# Mutating a minibinder against a Helicobacter RelE/ParE family toxin

Target sequence: MYKVEVTNKASKELDKIIESNPGRGRQIEILLYETLPNTPNPFALPNAKKLKSEENKYRWRVGNYRVIGEVYNNILTIEIIKIANRKDAY

Starting binder sequence: MSSRLSEEERRRIDEIVSELRRLLRAGQQRRAEELLRRAGLSPKKARYIADAIKDFGLEQVAYRHLAREMERKRRQQ

Folding the sequences together gives this model.
């Protein structure tokens, strides 16, 4: 099982989402703190996708948002580095 | 990198989260929200966090917001 850490940047992005869209903010927090840490293989989830341009990075889709994490398998950790609307993620 | 909490700050957050768990299991949401407000969080944020724990068991939500509040207070000193 993986630990989930959130960078200061991603935490600020999440706070803005919670302020403007609290329902979606809640769904993202469920992903971060319930789904990912309680799924044996979170990278096989239907909403997961490996980022081809970056080694050891995955994204999880939540509505119009993308949750991007860097994977450190040696310490079983997913570090969430970006949470952005689809328009701003690209 | 992320929040850099001292061991003392981590222990304080753990204590708050434990008390939130106790209060919310006892159905005392108003007291849980007051505890969060006394820790420096706005009424809106306190309600949001208490709901997340009560409805979804998401105690880490409290940890994240409390950690950021402690970091904010350090920057103001």
């Amino acid at each position: 099982m993986y630990k989930v850490e959130v960078t200061n940047k991603a935490s600020k992005e999440l706070d803005k989402i919670i302020e403007s869209n609290p329902g979606r903010g809640r769904q993202i927090e469920i992903l971060l703190y319930e789904t990912l840490p309680n799924t044996p293989n979170p990278f096989a989830l239907p909403n997961a996708k490996k980022l081809k341009s970056e080694e050891n990075k995955y994204r999880w889709r939540v509505g119009n948002y993308r949750v991007i994490g860097e994977v450190y398998n040696n310490i079983l950790t997913i570090e969430i580095i970006k949470i952005a609307n689809r328009k701003d993620a690209y | 990198m992320s929040s850099r909490l001292s061991e003392e700050e981590r222990r304080r957050i753990d204590e708050i989260v434990s008390e939130l768990r106790r209060l919310l299991r006892a159905g005392q949401q108003r007291r849980a929200e007051e505890l969060l407000r006394r820790a420096g969080l706005s009424p809106k944020k306190a309600r949001y966090i208490a709901d997340a724990i009560k409805d979804f068991g998401l105690e880490q939500v409290a940890y994240r917001h409390l950690a950021r509040e402690m970091e904010r207070k350090r920057r103001q000193q």

The target was a RelE/ParE family toxin, or possibly one domain of it, from a Helicobacter type II toxin-antitoxin system. The site was mostly helical and combined acidic residues (D15, E19, E29, E34) with the basic R26 and the nonpolar surfaces of L14, I18, I30 and Y33. The 77-residue binder faced it with helix 3, helix 4 and the loop between them.

All structures and outcomes here were predicted, and none was tested by experiment. Each design was made from, and compared with, the incumbent, meaning the best design up to that point. Residues belong to the binder unless assigned to the target.

## Design 1: S3R+E71Q

S3, in the N-terminal loop, had no lasting contact, and E71 in helix 4 only grazed target N8. The pair of mutations was predicted to be harmless and was not kept. Both R3 and Q71 brushed target N8, probably too lightly to matter.

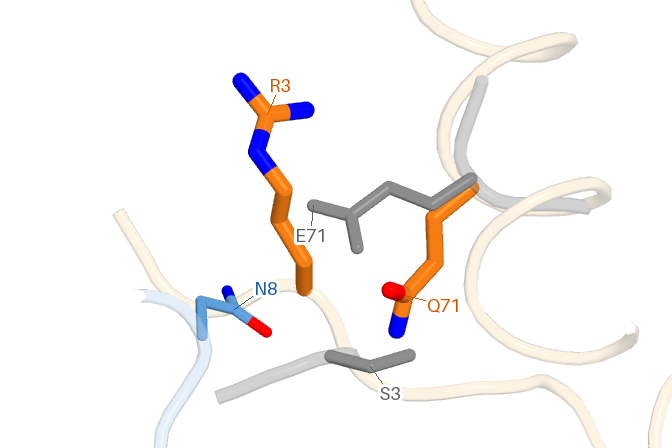
S3R+E71Q near target N8, with old side chains in gray, new ones in orange and target residues in blue. Each close-up shows one of several predicted models, with close polar atoms joined by dashes; the description keeps to bonds found in a majority of the models.

## Design 2: V61R+E71Q

V61 in helix 4 rested against target E29 and Y33, while E71 lay at the fringe by target N8. This design was predicted to weaken binding, and no reliable pose emerged. Since E71Q had been tolerated before, suspicion fell on V61R, whose long, charged side chain may have fitted poorly where valine had packed.

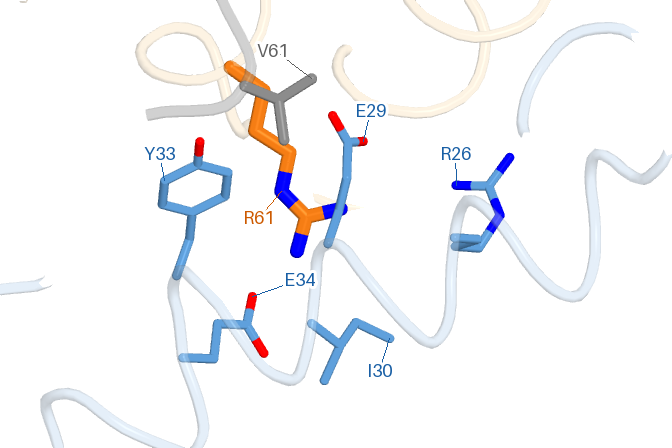
V61R among target R26, E29, I30, Y33 and E34.

## Design 3: L58K+R68K

From the loop, L58 lay against target I30 and Y33, and R68 in helix 4 formed a salt bridge with target D15. Changing both to lysine was predicted to be harmful. The binder could not be placed with confidence. R68K preserved a charge, whereas L58K put one on a hydrophobic patch, making it the likelier cause.

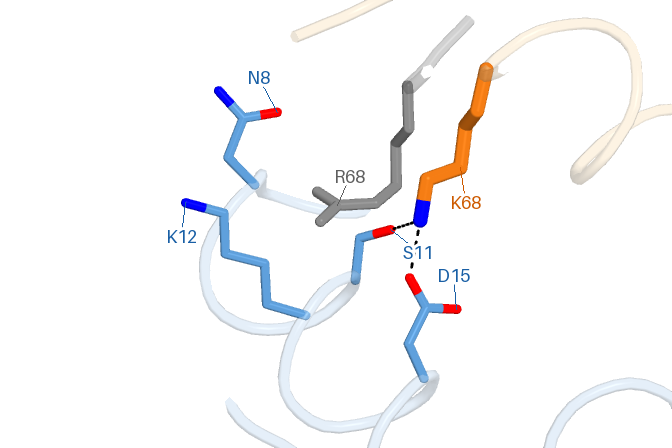
R68K beside target N8, S11, K12 and D15.

## Design 4: Q60G+Y63K

In helix 4, Q60 leaned on target Y33, and Y63 had no regular partner on the target. Predicted binding stayed about the same, so the starting design remained the incumbent. G60 scarcely reached target Y33 and K63 stayed out of the interface, suggesting that the glutamine's packing had contributed little.

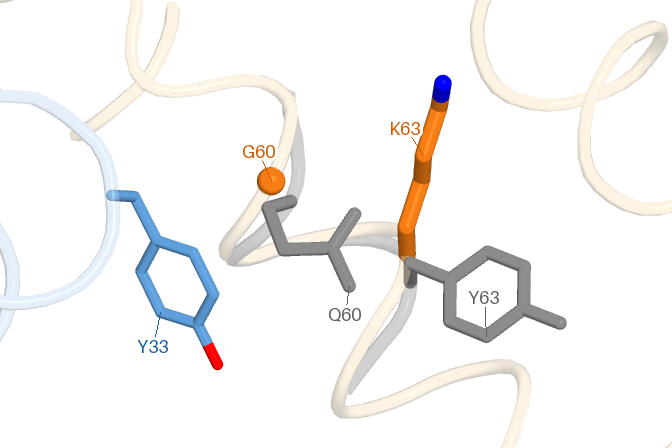
Q60G+Y63K with target Y33.

## Design 5: V61Y+R64I

V61 contacted target E29 and Y33. One turn along, R64 hydrogen-bonded to target S11, lay against target L14 and formed salt bridges with target D15 and E29. Replacing both was predicted to be harmless, with no gain to carry forward.

The binder shifted. Y61 packed against target E29 and hydrogen-bonded to the backbone of target I30, while I64 met target Y33. F56 and L58 left target I30, but K45, Q60 and H65 gained polar contacts with target D15, E34 and E29, respectively. The gains may have offset the losses.

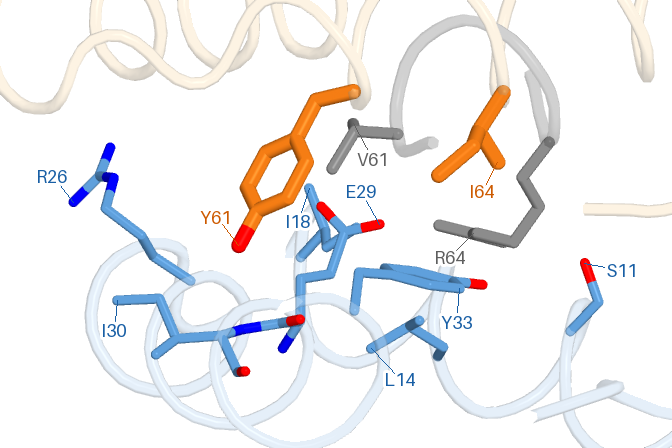
V61Y+R64I with target S11, L14, E29, I30, Y33 and their neighbors.

## Design 6: S2D+A52D

S2 lightly touched target V6, T7 and E79, and A52 in helix 3 just reached target R26. The two aspartates were predicted to weaken binding. Without a dependable pose the cause remained uncertain, though a carboxylate at position 52 might have been repelled by target E29.

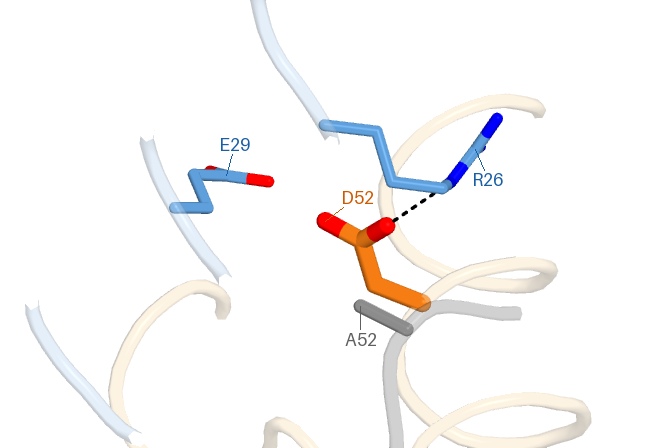
A52D near target R26 and E29.

## Design 7: D51Y+R68Y

D51 in helix 3 skimmed target R26, and R68 paired with target D15. Tyrosines at both positions left predicted binding essentially unchanged and were not adopted. Neither ring found a stable contact, so the R68 salt bridge appeared dispensable in this background.

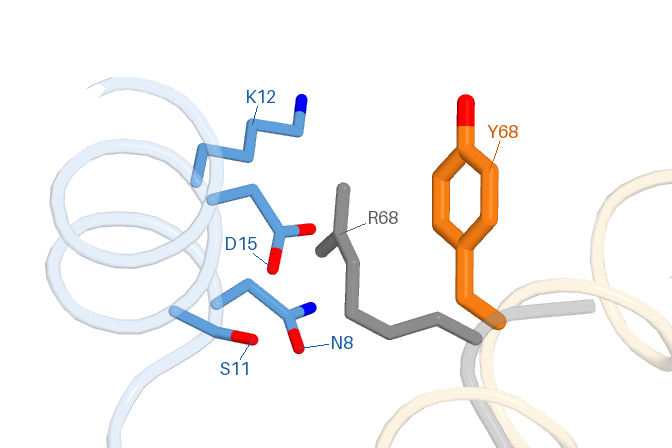
R68Y beside target N8, S11, K12 and D15.

## Design 8: Y48N+R68M

Y48 in helix 3 lay across target I18, R26 and E29 and hydrogen-bonded to the last of these. R68 held its salt bridge to target D15. The combination was predicted to be neutral, and the incumbent stood.

The smaller N48 only grazed target I18 and R26, while M68 settled against target S11 and K12. Compensation may have come from elsewhere: K45 gained a salt bridge to target D15, and L58 reached target E29.

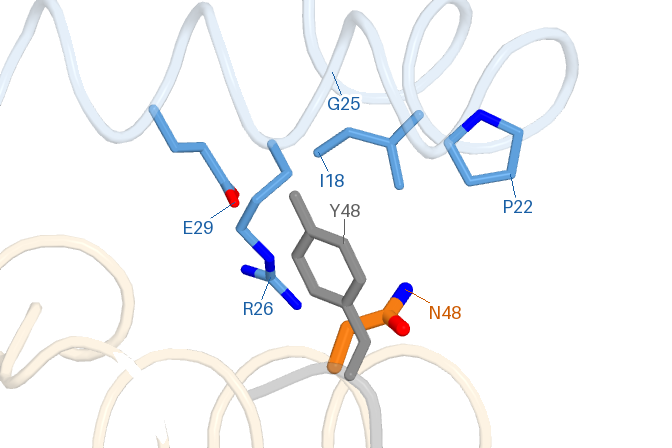
Y48N facing target I18, P22, G25, R26 and E29.

## Design 9: M1Y+Y48M

The terminal M1 made glancing contact with target T7, N8 and E79, whereas Y48 was seated on target I18, R26 and E29. These mutations were predicted to be harmful and gave no trustworthy pose. Methionine lacks both tyrosine's hydroxyl and asparagine's polar amide, which may have mattered, but M1Y could not be excluded.

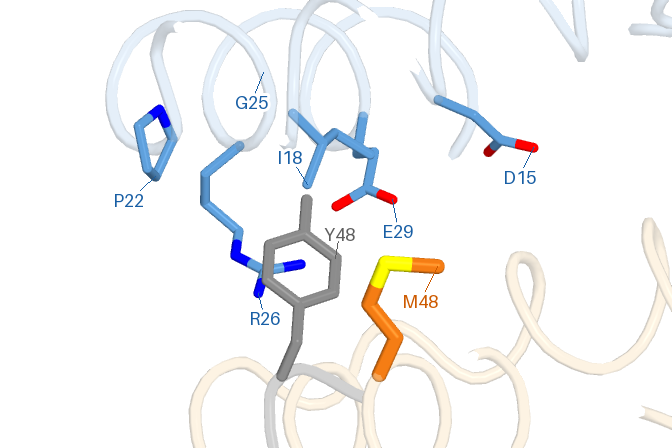
Y48M with target D15, I18, P22, G25, R26 and E29.

## Design 10: R64N+R68L

Both arginines formed salt bridges with target D15, and R64 also engaged target S11, L14 and E29. Their removal was predicted to be harmless, leaving the incumbent in place. N64 hydrogen-bonded to target Y33, and L68 rested on target S11. Once again K45 paired with target D15, plausibly standing in for the lost charges.

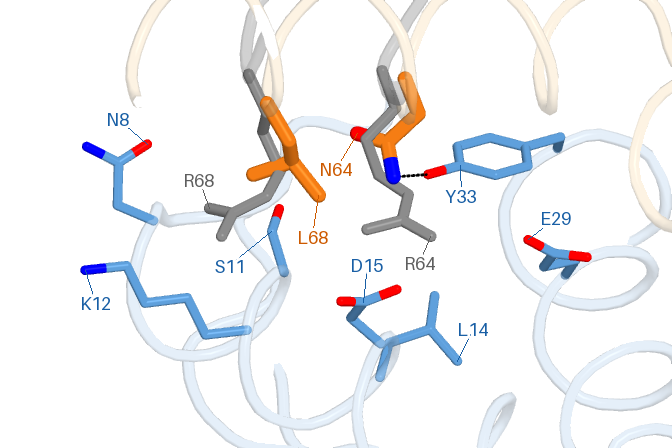
R64N+R68L with target N8, S11, K12, L14, D15, E29 and Y33.

## Design 11: Y48N+G57N

Y48 covered target I18, R26 and E29, while G57, in the loop after helix 3, had no consistent contact. The two asparagines were predicted to strengthen binding greatly, and this design became the incumbent.

The backbone of N48 hydrogen-bonded to target R26, and N57 stayed off the target. K45 paired with target D15, L58 reached target E29, and R68 added a hydrogen bond to target S11. Y48N had been neutral alongside R68M, so the difference lay in adding G57N, retaining R68, or both. Asparagine can adopt turn conformations typical of glycine and might have steadied the loop, but the contacts did not fully explain so large a gain.

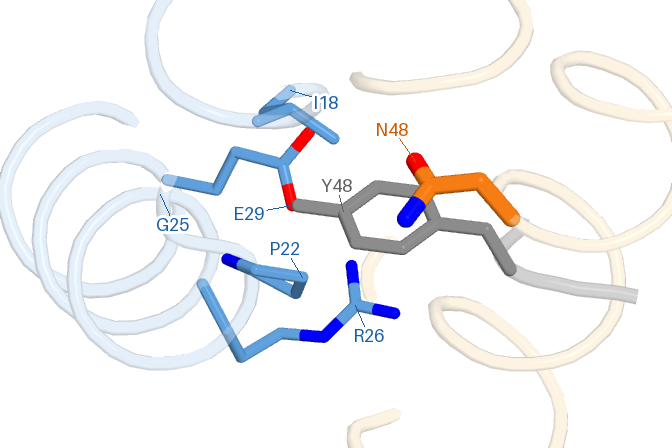
Y48N beside target I18, P22, G25, R26 and E29.

## Design 12: N48Y+F56P

N48 bonded through its backbone to target R26, and F56, at the end of helix 3, covered target R26 and I30. Mutating them was predicted to weaken binding.

The restored Y48 packed broadly against target I18, P22, R26 and E29, but P56 lost hold of the target. D55 came near the like-charged target E34, and the K45 salt bridge disappeared. Proline was the likelier problem, since it removed an aromatic ring and could have distorted the helix end.

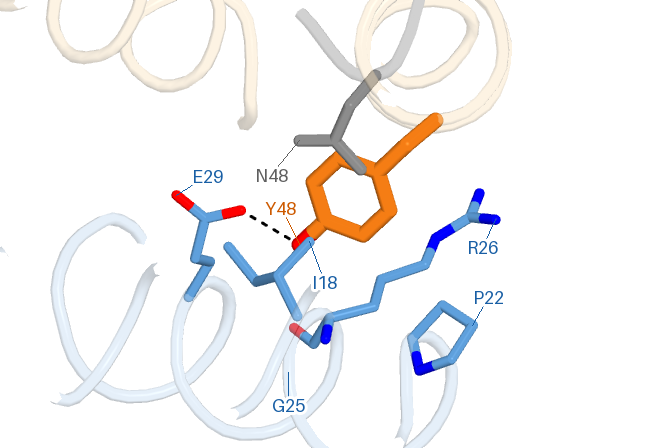
N48Y among target I18, P22, G25, R26 and E29.

## Design 13: F56Y+L58Y

F56 lay on target R26 and I30, and L58 on target E29, I30 and Y33. With tyrosine at both positions, binding was predicted to weaken sharply, and the pose was left unresolved. Added hydroxyls, and extra bulk at position 58, may have been hard to accommodate around the nonpolar target I30.

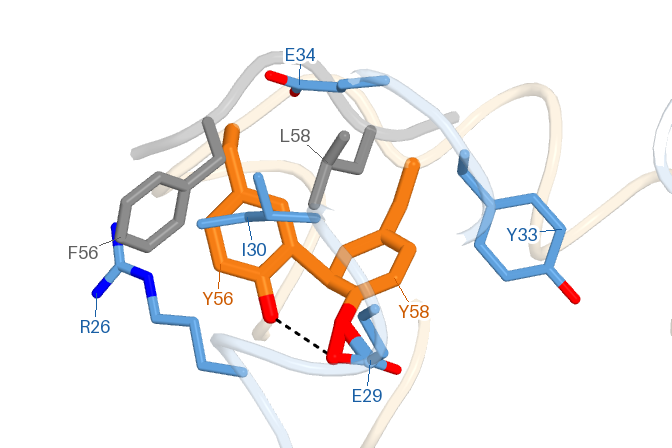
F56Y+L58Y with target R26, E29, I30, Y33 and E34.

## Design 14: R64F+H65R

R64 linked target S11, L14, D15 and E29, while its neighbor H65 hardly reached target D15. This pair was predicted to be very harmful. No convincing complex was obtained. Position 64 had tolerated isoleucine and asparagine in earlier combinations, so the bulky ring, the new R65 or a greater reliance on R64 in this incumbent could each have been responsible.

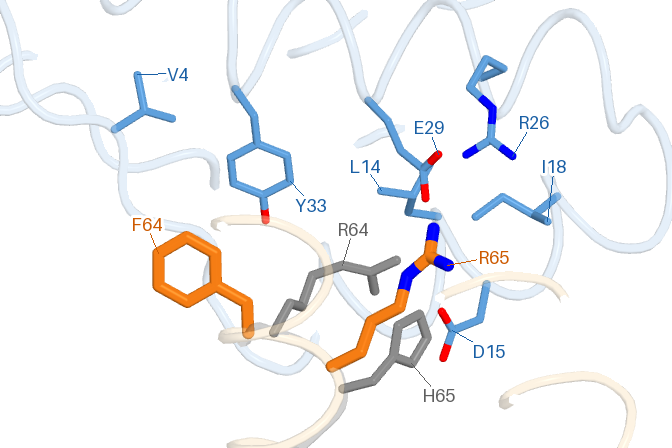
R64F+H65R laid onto the earlier design's pose, with target residues including L14, D15, I18, E29 and Y33.

## Design 15: K45R+N48Y

In helix 3, K45 formed a salt bridge with target D15, and the backbone of N48 bonded to target R26. The mutations were predicted to be helpful, giving a new incumbent that carried K45R and G57N, with the original Y48 restored.

R45 bridged both target D15 and E19, as arginine's broad guanidinium group allows. Y48 packed against target I18, P22, R26 and E29 and hydrogen-bonded to the latter two. R68 traded its hydrogen bond with target S11 for one with target N8. Both mutations added contacts, so both may have contributed.

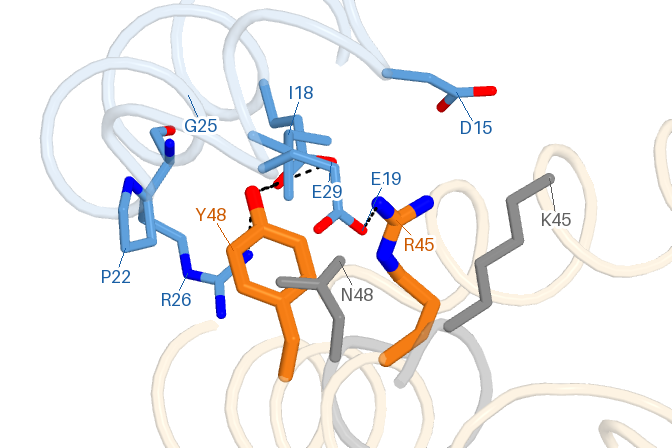
K45R+N48Y with target D15, I18, E19, P22, G25, R26 and E29.

## Design 16: R25A+F56P

R25 in helix 1 made no sustained contact, whereas F56 sat on target R26 and I30. The changes were predicted to weaken binding. As in design 12, P56 did not engage the target and D55 approached target E34. Y48 also lost the hydrogen bond from its backbone to target R26. The recurring pattern pointed to the proline.

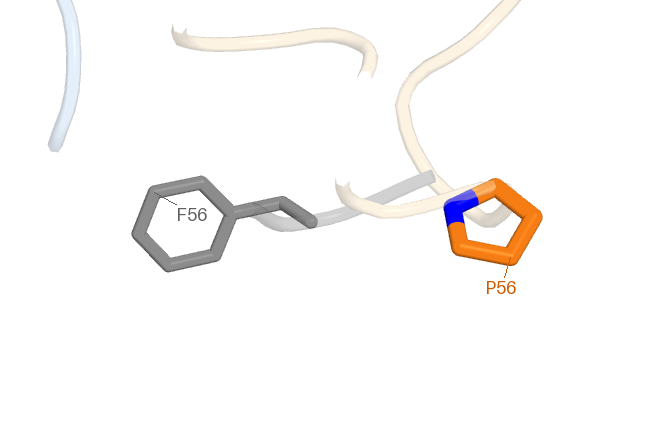
F56P, with the old binder laid onto the new pose and no target residue close enough to draw.

## Design 17: K44R+F56P

K44 in helix 3 brushed target E19, and F56 covered target R26 and I30. Together, the substitutions were predicted to be harmful. R44 gained packing, a hydrogen bond and a salt bridge with target E19. These apparently could not make up for losing the phenylalanine contacts and again bringing D55 near target E34.

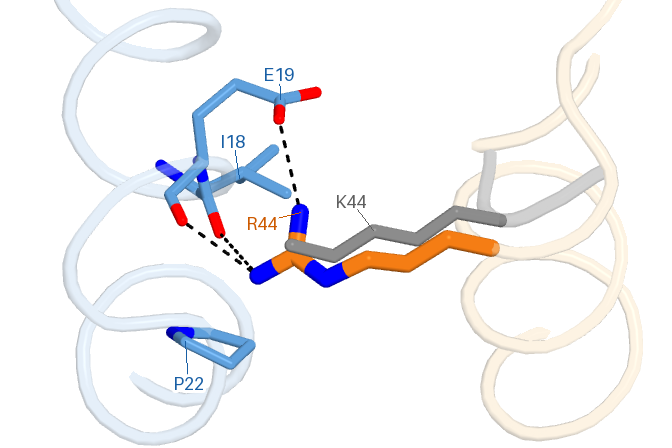
K44R near target I18, E19 and P22.

## Design 18: A52Y+R64I

A52 had only a light contact with target R26, while R64 engaged target S11, L14, D15 and E29. This design was predicted to weaken binding severely.

The binder moved, with Y52 lying on target R26, E29 and I30, and I64 on target Y33. The arginine's salt bridges were gone, L58 left target I30, and V61 left target E29. The large ring may have displaced existing packing. R64I had been tolerated with V61Y, so its cost probably depended on context.

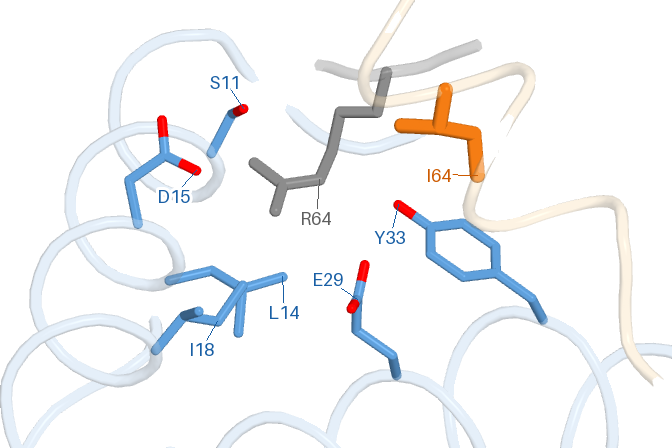
R64I among target S11, L14, D15, I18, E29 and Y33.

## Design 19: L41F+E69L

Neither L41, in the loop before helix 3, nor E69 in helix 4 touched the target consistently. The pair was predicted to strengthen binding and was carried forward. F41 and L69 also stayed out of the interface, so direct contacts did not explain the gain. Better packing within the binder was one possibility.

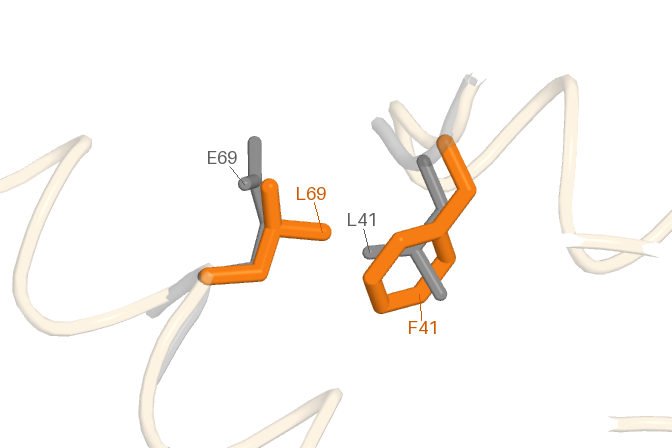
L41F+E69L, with no target residue near enough to be shown.

## The final design: L41F+K45R+G57N+E69L

Design 19 was the best overall, with a confidently modelled interface and much stronger predicted binding than the starting design.

Final sequence: MSSRLSEEERRRIDEIVSELRRLLRAGQQRRAEELLRRAGFSPKRARYIADAIKDFNLEQVAYRHLARLMERKRRQQ

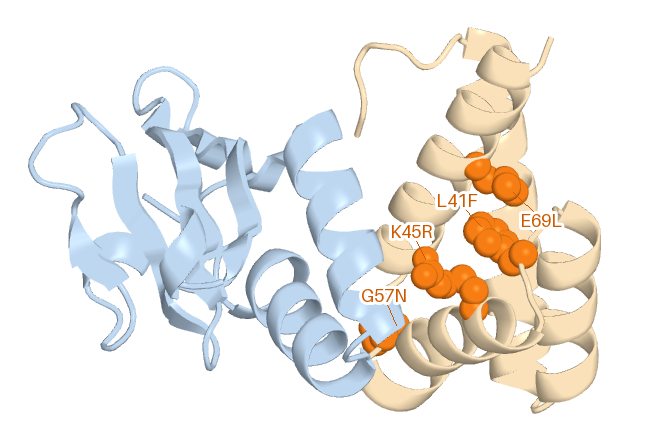
The whole final complex, with the target in pale blue, the binder in pale orange and side chains that differ from the start as orange spheres.

## What the target wanted from a binder

The predictions favored nonpolar side chains over target I30 and Y33, supplied by F56, L58 and V61. They also favored positive charge facing the target's acids: R45 at target D15 and E19, R64 at target D15 and E29, and R68 at target D15. R64 and R68 were replaceable in several early designs, but both later designs lacking R64 fared much worse.

Position 48 suited a tyrosine that could pack across target I18, P22 and R26 while hydrogen-bonding to target E29, although asparagine was also accepted. N57, F41 and L69 came with predicted gains despite lacking steady target contacts.

Because mutations came in pairs, individual blame remained an inference. With that caution, the predictions argued against proline at 56, paired tyrosines at 56 and 58, positive charge at 58 or 61, and an acidic or bulky residue in place of A52.